# Mutating a nanobody against an acyl carrier protein

The target is an acyl carrier protein from Flavobacteriaceae: MKEQLIAIVKEALELENENVSLTDHLSSYESWDSLGRLSLMALIDESFDIQLSDEEFNSFETIEDLHKALVAKKQ

The starting nanobody is: QVQLVESGGGLVQPGGSLRLSCAASGFPLRQYYASWVRQAPGEGFEWVSSIRKDGKTYDGDSAKGRFTTSRDDAKNTLYLQMSNLQPEDTGVYYCATLQGSPHGKFRISWGQGTQVTVSS

Backbone model:
Amino acid sequence: MKEQLIAIVKEALELENENVSLTDHLSSYESWDSLGRLSLMALIDESFDIQLSDEEFNSFETIEDLHKALVAKKQ
Amino acid sequence: QVQLVESGGGLVQPGGSLRLSCAASGFPLRQYYASWVRQAPGEGFEWVSSIRKDGKTYDGDSAKGRFTTSRDDAKNTLYLQMSNLQPEDTGVYYCATLQGSPHGKFRISWGQGTQVTVSS
């Protein structure tokens, strides 16, 4: 799941040519805006069949936070 | 070739209703995750709602219980039915699709937006 999630985040936020760490702060990316979040919501829905709320996305500081939320909803 | 054209905006009173349309050309809307977003004057974009390929919809907190997103596959058109509109709903409304490429990559396609103004 972690490797797939990193690939999804890179695609959604247009970071394919960059090193992306689970501990990076999402707000440090210029692409972390409403559009980047929309792209990420859609890719997560496509890949994991999971919907995250607007409030959940607003609560995430790092990619690892997102991973934990997905693991929790997969159950 | 890929185009999205929003329409249906206008001036309405508080408590009023509007139906926005987003006509797509060059691609079948039903094959993509589609969304409504809005931008208030001087603000960033806010997600309003989305519709999945299977037709299930998801609403942002600001739209919950007041707005309904639907899709007419025969007309290749996305709709946003807005009710009980308030001044804070004022802004430019855009439809957006997340489009895949032959390589499985995604990008957002946008319309030009339609103005909604809620004022007494």

The site centers on the target's helical stretch from Ser34 to Ser47, where hydrophobic Leu35, Leu38, Met41, Ala42 and Leu43 lie beside acidic Asp45 and Glu46. It extends to Glu11 and to Asp49 through Asp54. Numbering is sequential along each chain and follows no antibody scheme.

All structures and binding effects here come from prediction, not laboratory testing. Each candidate is compared with the parent sequence, the best design up to that point. Mutations are always in the nanobody, and the residues they contact are the target's.

## 1. Y33W, R52Y and K105P

Tyr33 in CDR1 rests on target Ala42 and Asp45. Arg52 in CDR2 forms salt bridges with Asp45 and Asp49, and Lys105 in CDR3 touches Glu11 and pairs with Glu16. Do these mutations raise, lower or preserve binding?

They lower predicted binding, and the parent stays. No reliable pose emerges, though removing positive charges facing an acidic surface may contribute.

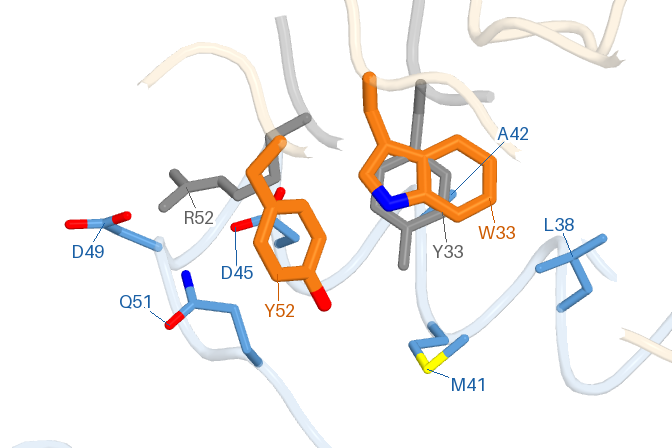
Y33W and R52Y near target Ala42, Asp45 and Asp49, with old side chains gray, new ones orange and target residues blue. The close-ups each come from a single predicted structure, whose polar contacts are dashed; the discussion ignores those that don't recur across predictions.

## 2. G104K and K105Y

In CDR3, Gly104 has no steady contact, while Lys105 meets target Glu11 and Glu16. What do these mutations do to the interaction?

Nothing notable is predicted, and the parent is kept. The pose is uncertain, so contacts cannot explain the tie.

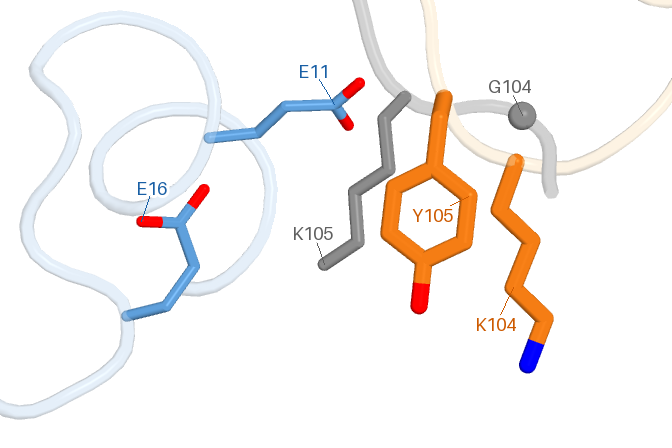
K105Y and G104K with target Glu11 and Glu16.

## 3. K53R, L98Y and K105L

Lys53 in CDR2 pairs with target Glu46, Leu98 in CDR3 lies against Ala42 and Leu43, and Lys105 reaches Glu11 and Glu16. Briefly, how does binding respond?

Predicted binding is impaired, and the candidate is dropped. Without a dependable pose, no single mutation can be blamed.

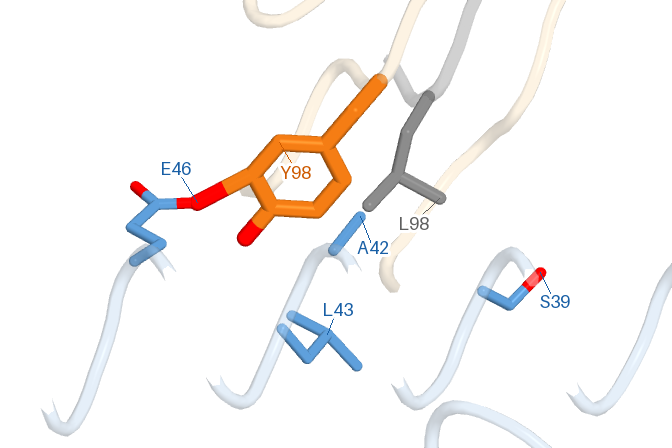
L98Y near target Ser39, Ala42, Leu43 and Glu46.

## 4. L98F

Leu98 sits against target Ala42 and Leu43. In deciding what to keep, should we expect this candidate to bind worse than the parent?

No, it is predicted to bind better and becomes the parent sequence. Phe98 covers Leu38, Ser39 and Ala42, and nanobody Trp47 gains contact with Leu38, although Lys105 loses its bridge to Glu16. The nonpolar ring probably fits this face of the helix more fully.

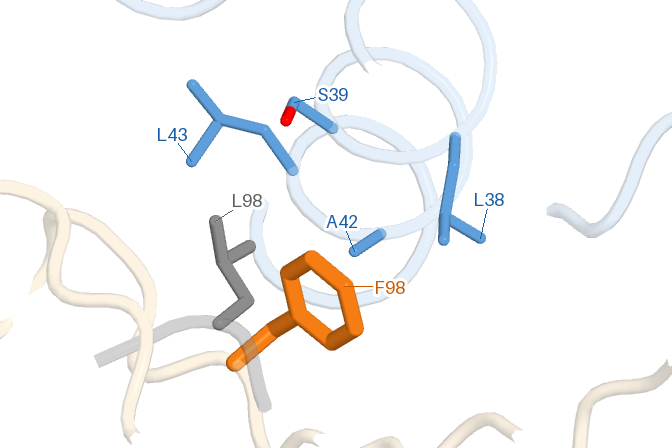
L98F with target Leu38, Ser39, Ala42 and Leu43.

## 5. R52F

Arg52 lies against target Asp45 and forms salt bridges with it and Asp49. What consequence does R52F have for binding?

Predicted binding becomes much weaker, so Arg52 stays. No trustworthy pose is found. This parent probably depends on positive charge near those aspartates, which phenylalanine cannot supply.

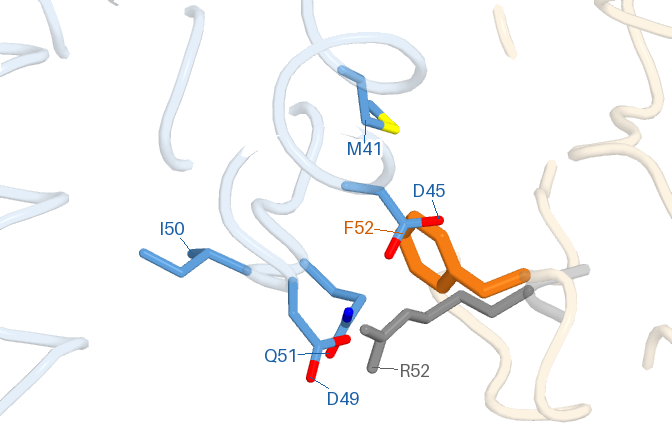
R52F near target Met41, Asp45, Asp49 and Gln51.

## 6. Y33N, R52S and K105R

Tyr33 touches target Ala42 and Asp45 and hydrogen-bonds to Gln51. Arg52 pairs with Asp45 and Asp49, while Lys105 only grazes Glu11. Is binding raised, lowered or preserved?

It is predicted to fall sharply, and the parent stands. The pose is unresolved, but losing an aromatic ring and the charge facing the aspartates could both matter.

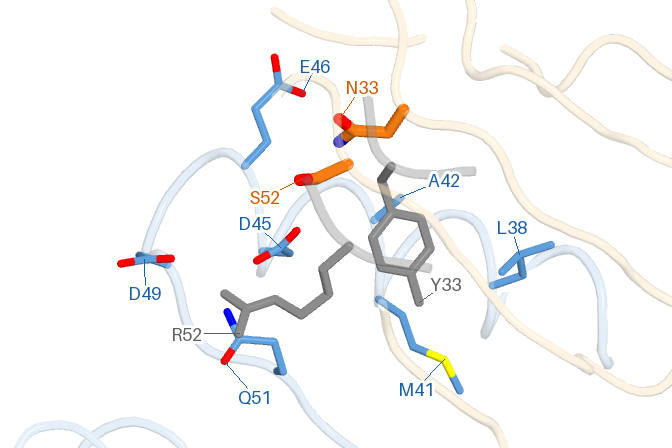
Y33N and R52S near target Ala42, Asp45, Asp49 and Gln51.

## 7. D59M

Asp59 in CDR2 makes no lasting contact with the target. What does D59M do to the interaction?

The modelled interaction holds about level, and the mutation is not adopted. Met59 also makes no steady contact, which likely explains the tie.

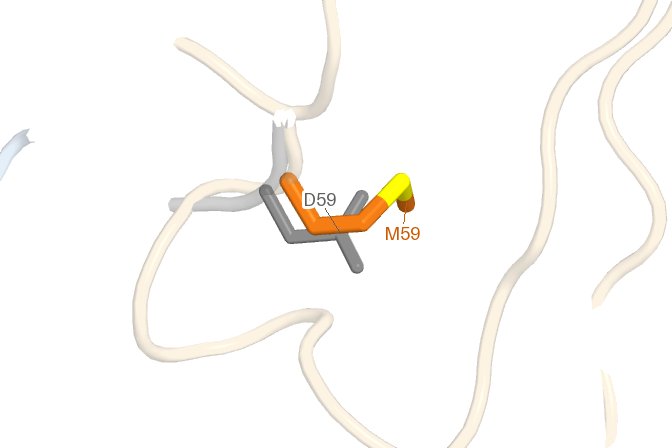
D59M, with no target residue close enough to draw.

## 8. Y33L

Tyr33 lies on target Ala42, Asp45 and Gln51, hydrogen-bonding to the last. In brief, what happens to binding?

Predicted binding suffers, so Tyr33 remains. The pose is uncertain, but leucine may lack the broad, flat surface that a ring lays against the helix.

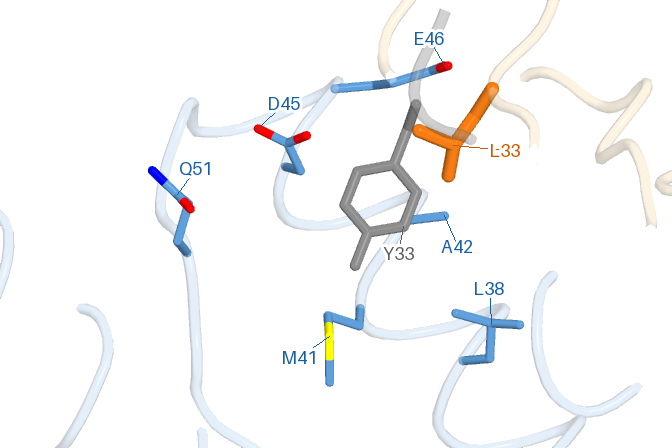
Y33L near target Ala42, Asp45 and Gln51.

## 9. G100L and F106L

In CDR3, Gly100 brushes target Glu46. Phe106 contacts Glu11, Ser39 and Leu43, with a backbone hydrogen bond to Glu11. Should we expect this candidate to bind worse than the parent?

No, it is expected to bind better, and both mutations carry forward. Leu100 adds contact with Leu43, while Leu106 keeps Leu43 and the bond to Glu11. Fuller hydrophobic cover of Leu43 may be the reason, though neither mutation is tested alone.

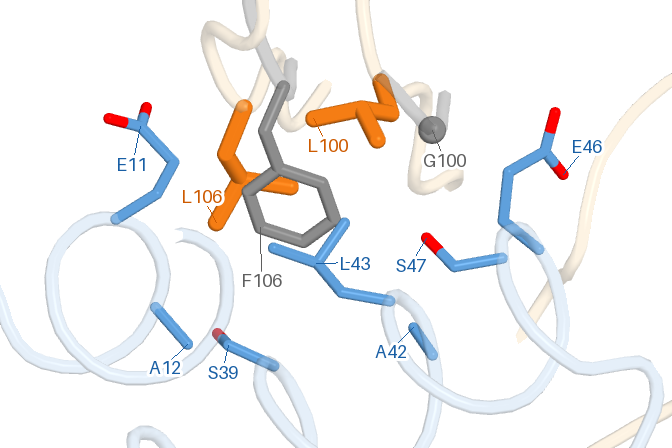
F106L and G100L with target Glu11, Leu43 and Glu46.

## 10. K53H, G104K and L106A

Lys53 pairs with target Glu46, Gly104 skims Glu11, and Leu106 contacts Glu11 and Leu43. What consequence do these mutations have?

Computed binding becomes far weaker, and all are discarded. No convincing pose appears. Histidine is mostly uncharged and alanine is short, so both the salt bridge and the cover over Leu43 may suffer.

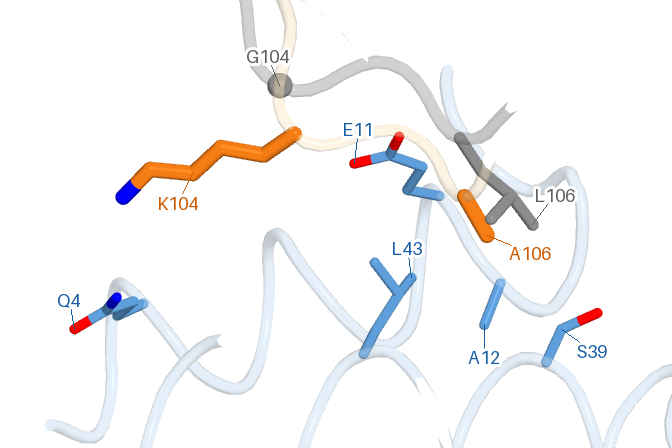
L106A and G104K near target Glu11, Ala12 and Leu43.

## 11. Y33H, K53Y and Y58W

Tyr33 contacts target Ala42, Asp45 and Gln51, Lys53 pairs with Glu46, and Tyr58 in CDR2 leans on Gln51. Do the mutations raise, lower or preserve binding?

They lower it in the prediction, leaving the parent in place. His33 touches Ala42 and hydrogen-bonds to Asp45. Trp58 spreads over Met41, Asp45 and Gln51 and bonds to the Leu52 backbone. Tyr53, however, has no steady partner, and the lost salt bridge may outweigh those gains.

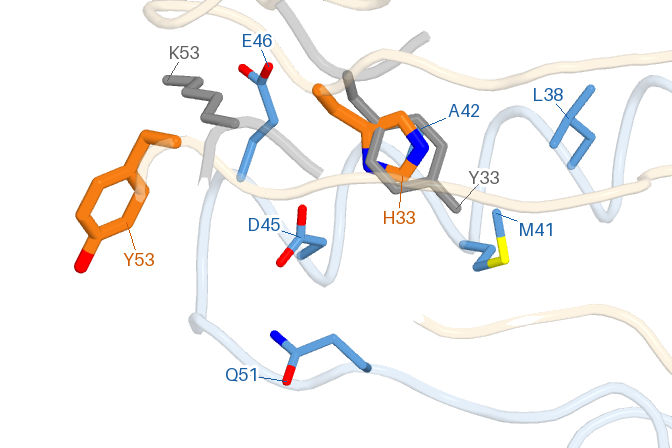
Y33H and K53Y near target Ala42, Asp45, Glu46 and Gln51.

## 12. K53N and F98Y

Lys53 pairs with target Glu46, and Phe98 covers Leu38, Ser39 and Ala42. What do these mutations do to the interaction?

They loosen the predicted interaction greatly and are rejected. With no reliable pose, the cause could be the lost charge, a hydroxyl pushed into a largely nonpolar contact, or both.

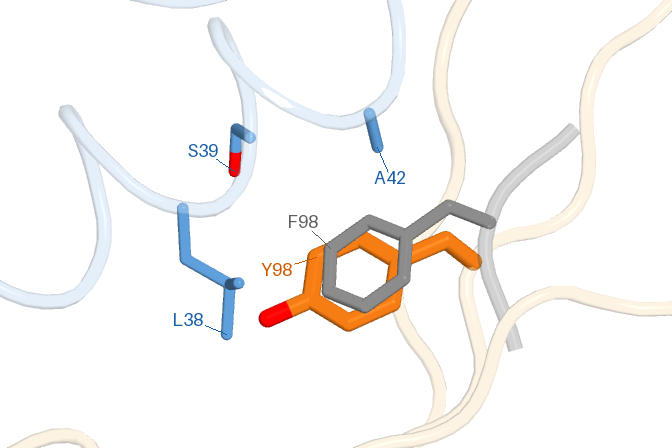
F98Y with target Leu38, Ser39 and Ala42.

## 13. R52F, K53R and Y58E

Arg52 forms salt bridges with target Asp45 and Asp49, Lys53 pairs with Glu46, and Tyr58 rests on Gln51. Briefly, what is the effect on binding?

Predicted binding improves, making this the parent sequence. Arg53 takes over the bridges to Asp45 and Asp49 and also hydrogen-bonds with Asp45. Phe52 lies on Met41, Asp45 and Gln51, while Glu58 touches Ser53 and bonds to the target's Asp54 backbone.

R52F alone is strongly unfavorable in candidate 5. Here it probably works because its neighbor supplies the missing charge pairing, though Glu58 and the intervening CDR3 mutations may also contribute.

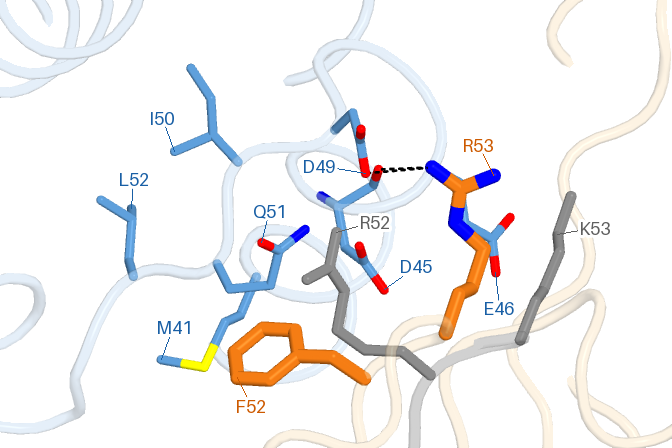
R52F and K53R with target Met41, Asp45, Glu46, Asp49 and Gln51.

## 14. L100R

Leu100 lies on target Leu43, and its backbone hydrogen-bonds to Glu46. Should we expect L100R to bind worse than the parent?

Yes, it is predicted to bind worse, so Leu100 stays. Arg100 still touches Leu43, forms salt bridges with Glu11 and Glu46, and hydrogen-bonds to Ser47. But the backbone bond disappears, and nanobody Tyr32 and Tyr33 lose their contacts with Glu46. The new charge pairs apparently fail to repay that disruption.

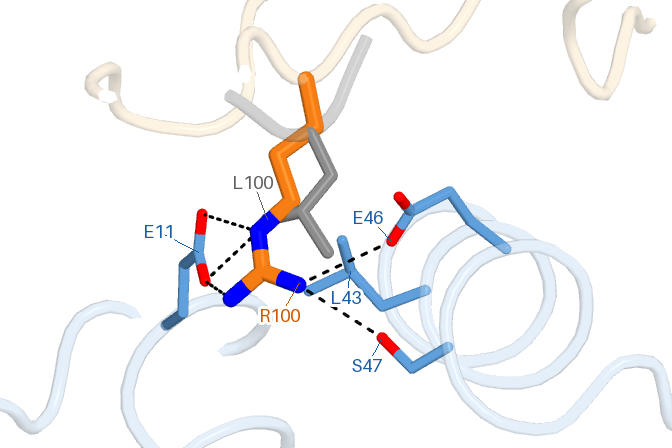
L100R with target Glu11, Leu43, Glu46 and Ser47.

## 15. S35A, D59N and F98D

Ser35 in CDR1 touches target Leu38, Asp59 grazes target Asp54, and Phe98 covers Leu38, Ser39 and Ala42. What consequence follows for binding?

Modelled binding becomes much weaker, and the parent is retained. Ala35 and Asn59 keep the old contacts, so suspicion falls on Asp98. It holds only Ala42 and brings negative charge close to Glu46, while nanobody Leu100 loses Leu43 and Glu46.

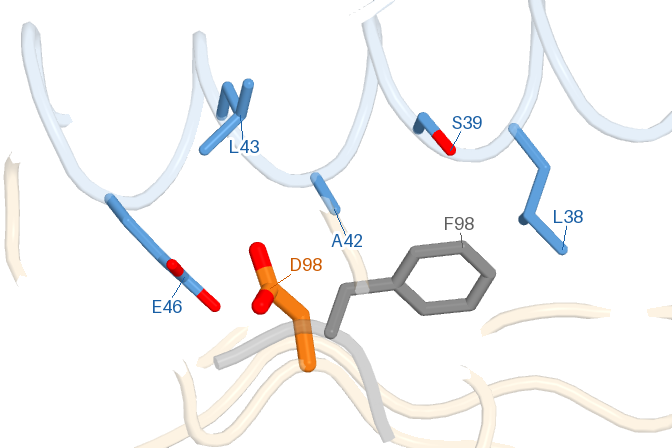
F98D with target Leu38, Ser39, Ala42 and Glu46.

## 16. R53Y, F98W and Q99T

Arg53 pairs with target Asp45 and Asp49, Phe98 lies on Leu38, Ser39 and Ala42, and Gln99 in CDR3 brushes Glu46. Is binding raised, lowered or preserved?

Predicted binding drops steeply, and nothing carries forward. The pose is undetermined, but tyrosine cannot form arginine's salt bridges, and tryptophan may be too bulky.

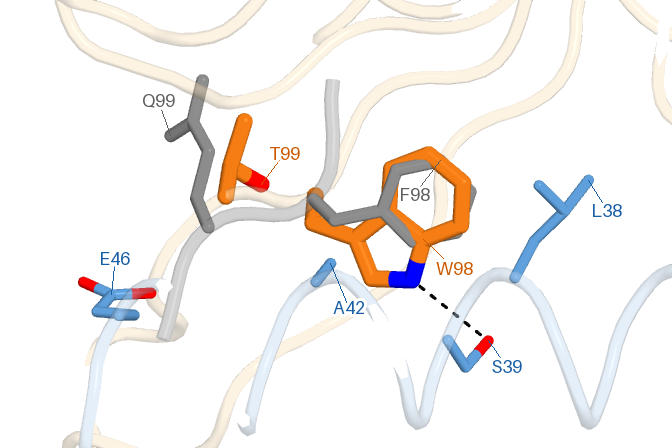
F98W and Q99T near target Leu38, Ser39, Ala42 and Glu46.

## 17. Y33F, D54N and K105R

Tyr33 spans target Leu38, Met41, Ala42 and Asp45, with a backbone bond to Glu46. The nanobody's Asp54, in CDR2, touches Gln51, and Lys105 pairs with Glu11 and Glu16. What do these mutations do to the interaction?

They tighten the computed interaction, giving a new parent sequence. Phe33 keeps the hydrophobic contacts and backbone bond, Asn54 adds a hydrogen bond to Gln51, and Arg105 pairs with Glu11 alone. Shedding a negative charge near an acidic target may help, but the credit cannot be divided.

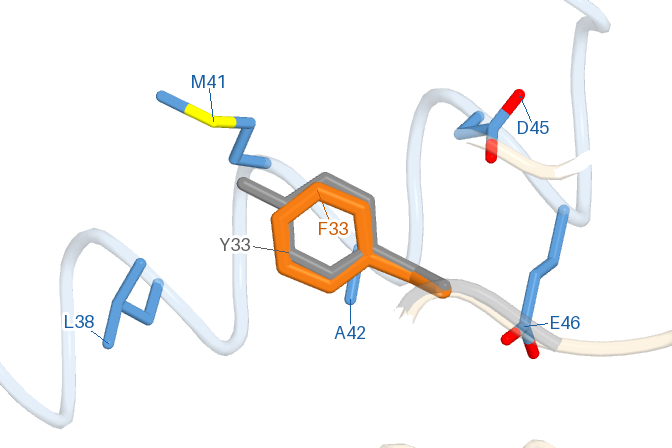
Y33F with target Leu38, Met41, Ala42, Asp45 and Glu46.

## 18. Y32P and R53Y

Tyr32 in CDR1 lightly touches target Glu46, while Arg53 contacts Glu46 and pairs with Asp45 and Asp49. In short, how does binding fare?

Predicted binding is severely impaired, and the parent stays. Tyr53 retains only a backbone bond to Asp45, Pro32 has no steady contact, and nanobody Phe33 loses its bond to Glu46. The missing salt bridges are a likely cause, and proline may also distort CDR1.

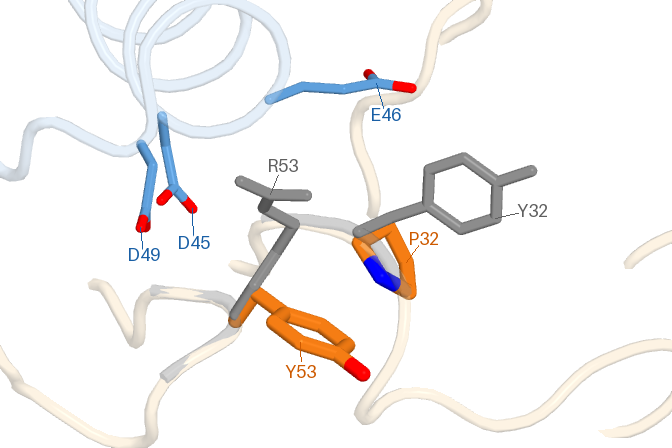
R53Y and Y32P near target Asp45, Glu46 and Asp49.

## 19. I108N

Ile108 in CDR3 just reaches target Leu35 and Ser39. Should we expect I108N to bind worse than the parent?

Yes, it is predicted to bind worse, so Ile108 remains. Asn108 makes no steady contact. So small a contact change explains little, though isoleucine may help support the loop.

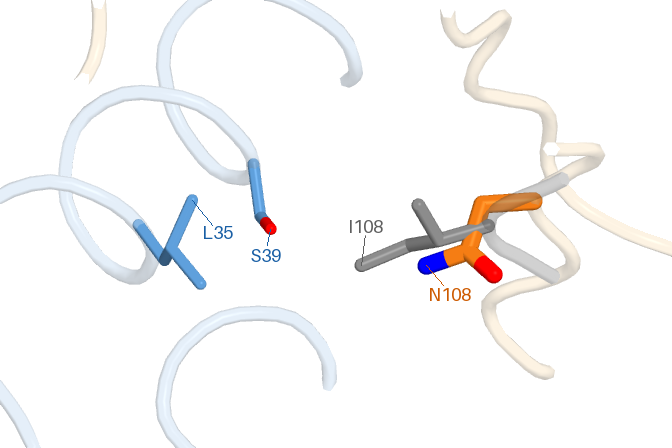
I108N near target Leu35 and Ser39.

## The best design and what the target favors

Candidate 17 is the best overall, with a confidently modelled interface and far better predicted binding than the start. It carries Y33F, R52F, K53R, D54N, Y58E, L98F, G100L, K105R and F106L.

Its sequence is: QVQLVESGGGLVQPGGSLRLSCAASGFPLRQYFASWVRQAPGEGFEWVSSIFRNGKTEDGDSAKGRFTTSRDDAKNTLYLQMSNLQPEDTGVYYCATFQLSPHGRLRISWGQGTQVTVSS

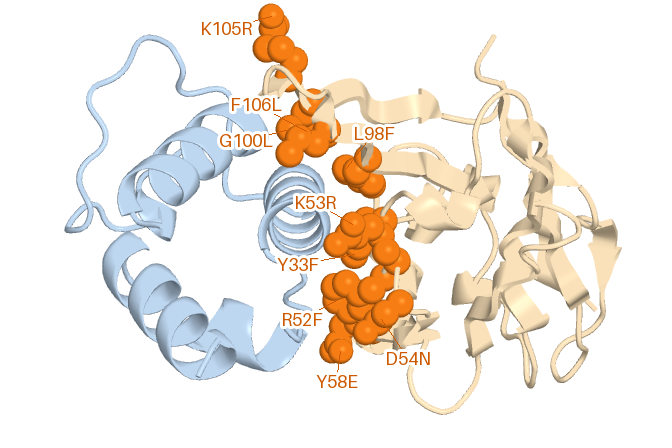
The final complex, with the target pale blue, the nanobody pale orange and side chains that differ from the start shown as orange spheres.

The predictions favor nonpolar cover over the target's helix. Nanobody Phe33 and Phe98 lie across Leu38 and Ala42, Phe52 meets Met41, and Leu100 and Leu106 share Leu43. Framework Trp47 and Trp110 add contacts with Leu38 and Leu35, respectively.

Around that core, they favor well-placed polar groups. Nanobody Arg53 pairs with Asp45 and Asp49, Arg105 pairs with Glu11, and Asn54 and Glu58 hydrogen-bond to Gln51 and the target's Asp54 backbone, respectively. Several of these residues arrive together, so their individual value is uncertain.

The predictions argue against leaving target Asp45 and Asp49 without a positive partner, and against leucine at nanobody position 33 or asparagine at 108. Candidates with aspartate, tyrosine or tryptophan at 98 also fare poorly, always alongside other mutations. Even on this acidic target, added positive charge is not automatically favored: at position 100, leucine is predicted to serve better than arginine.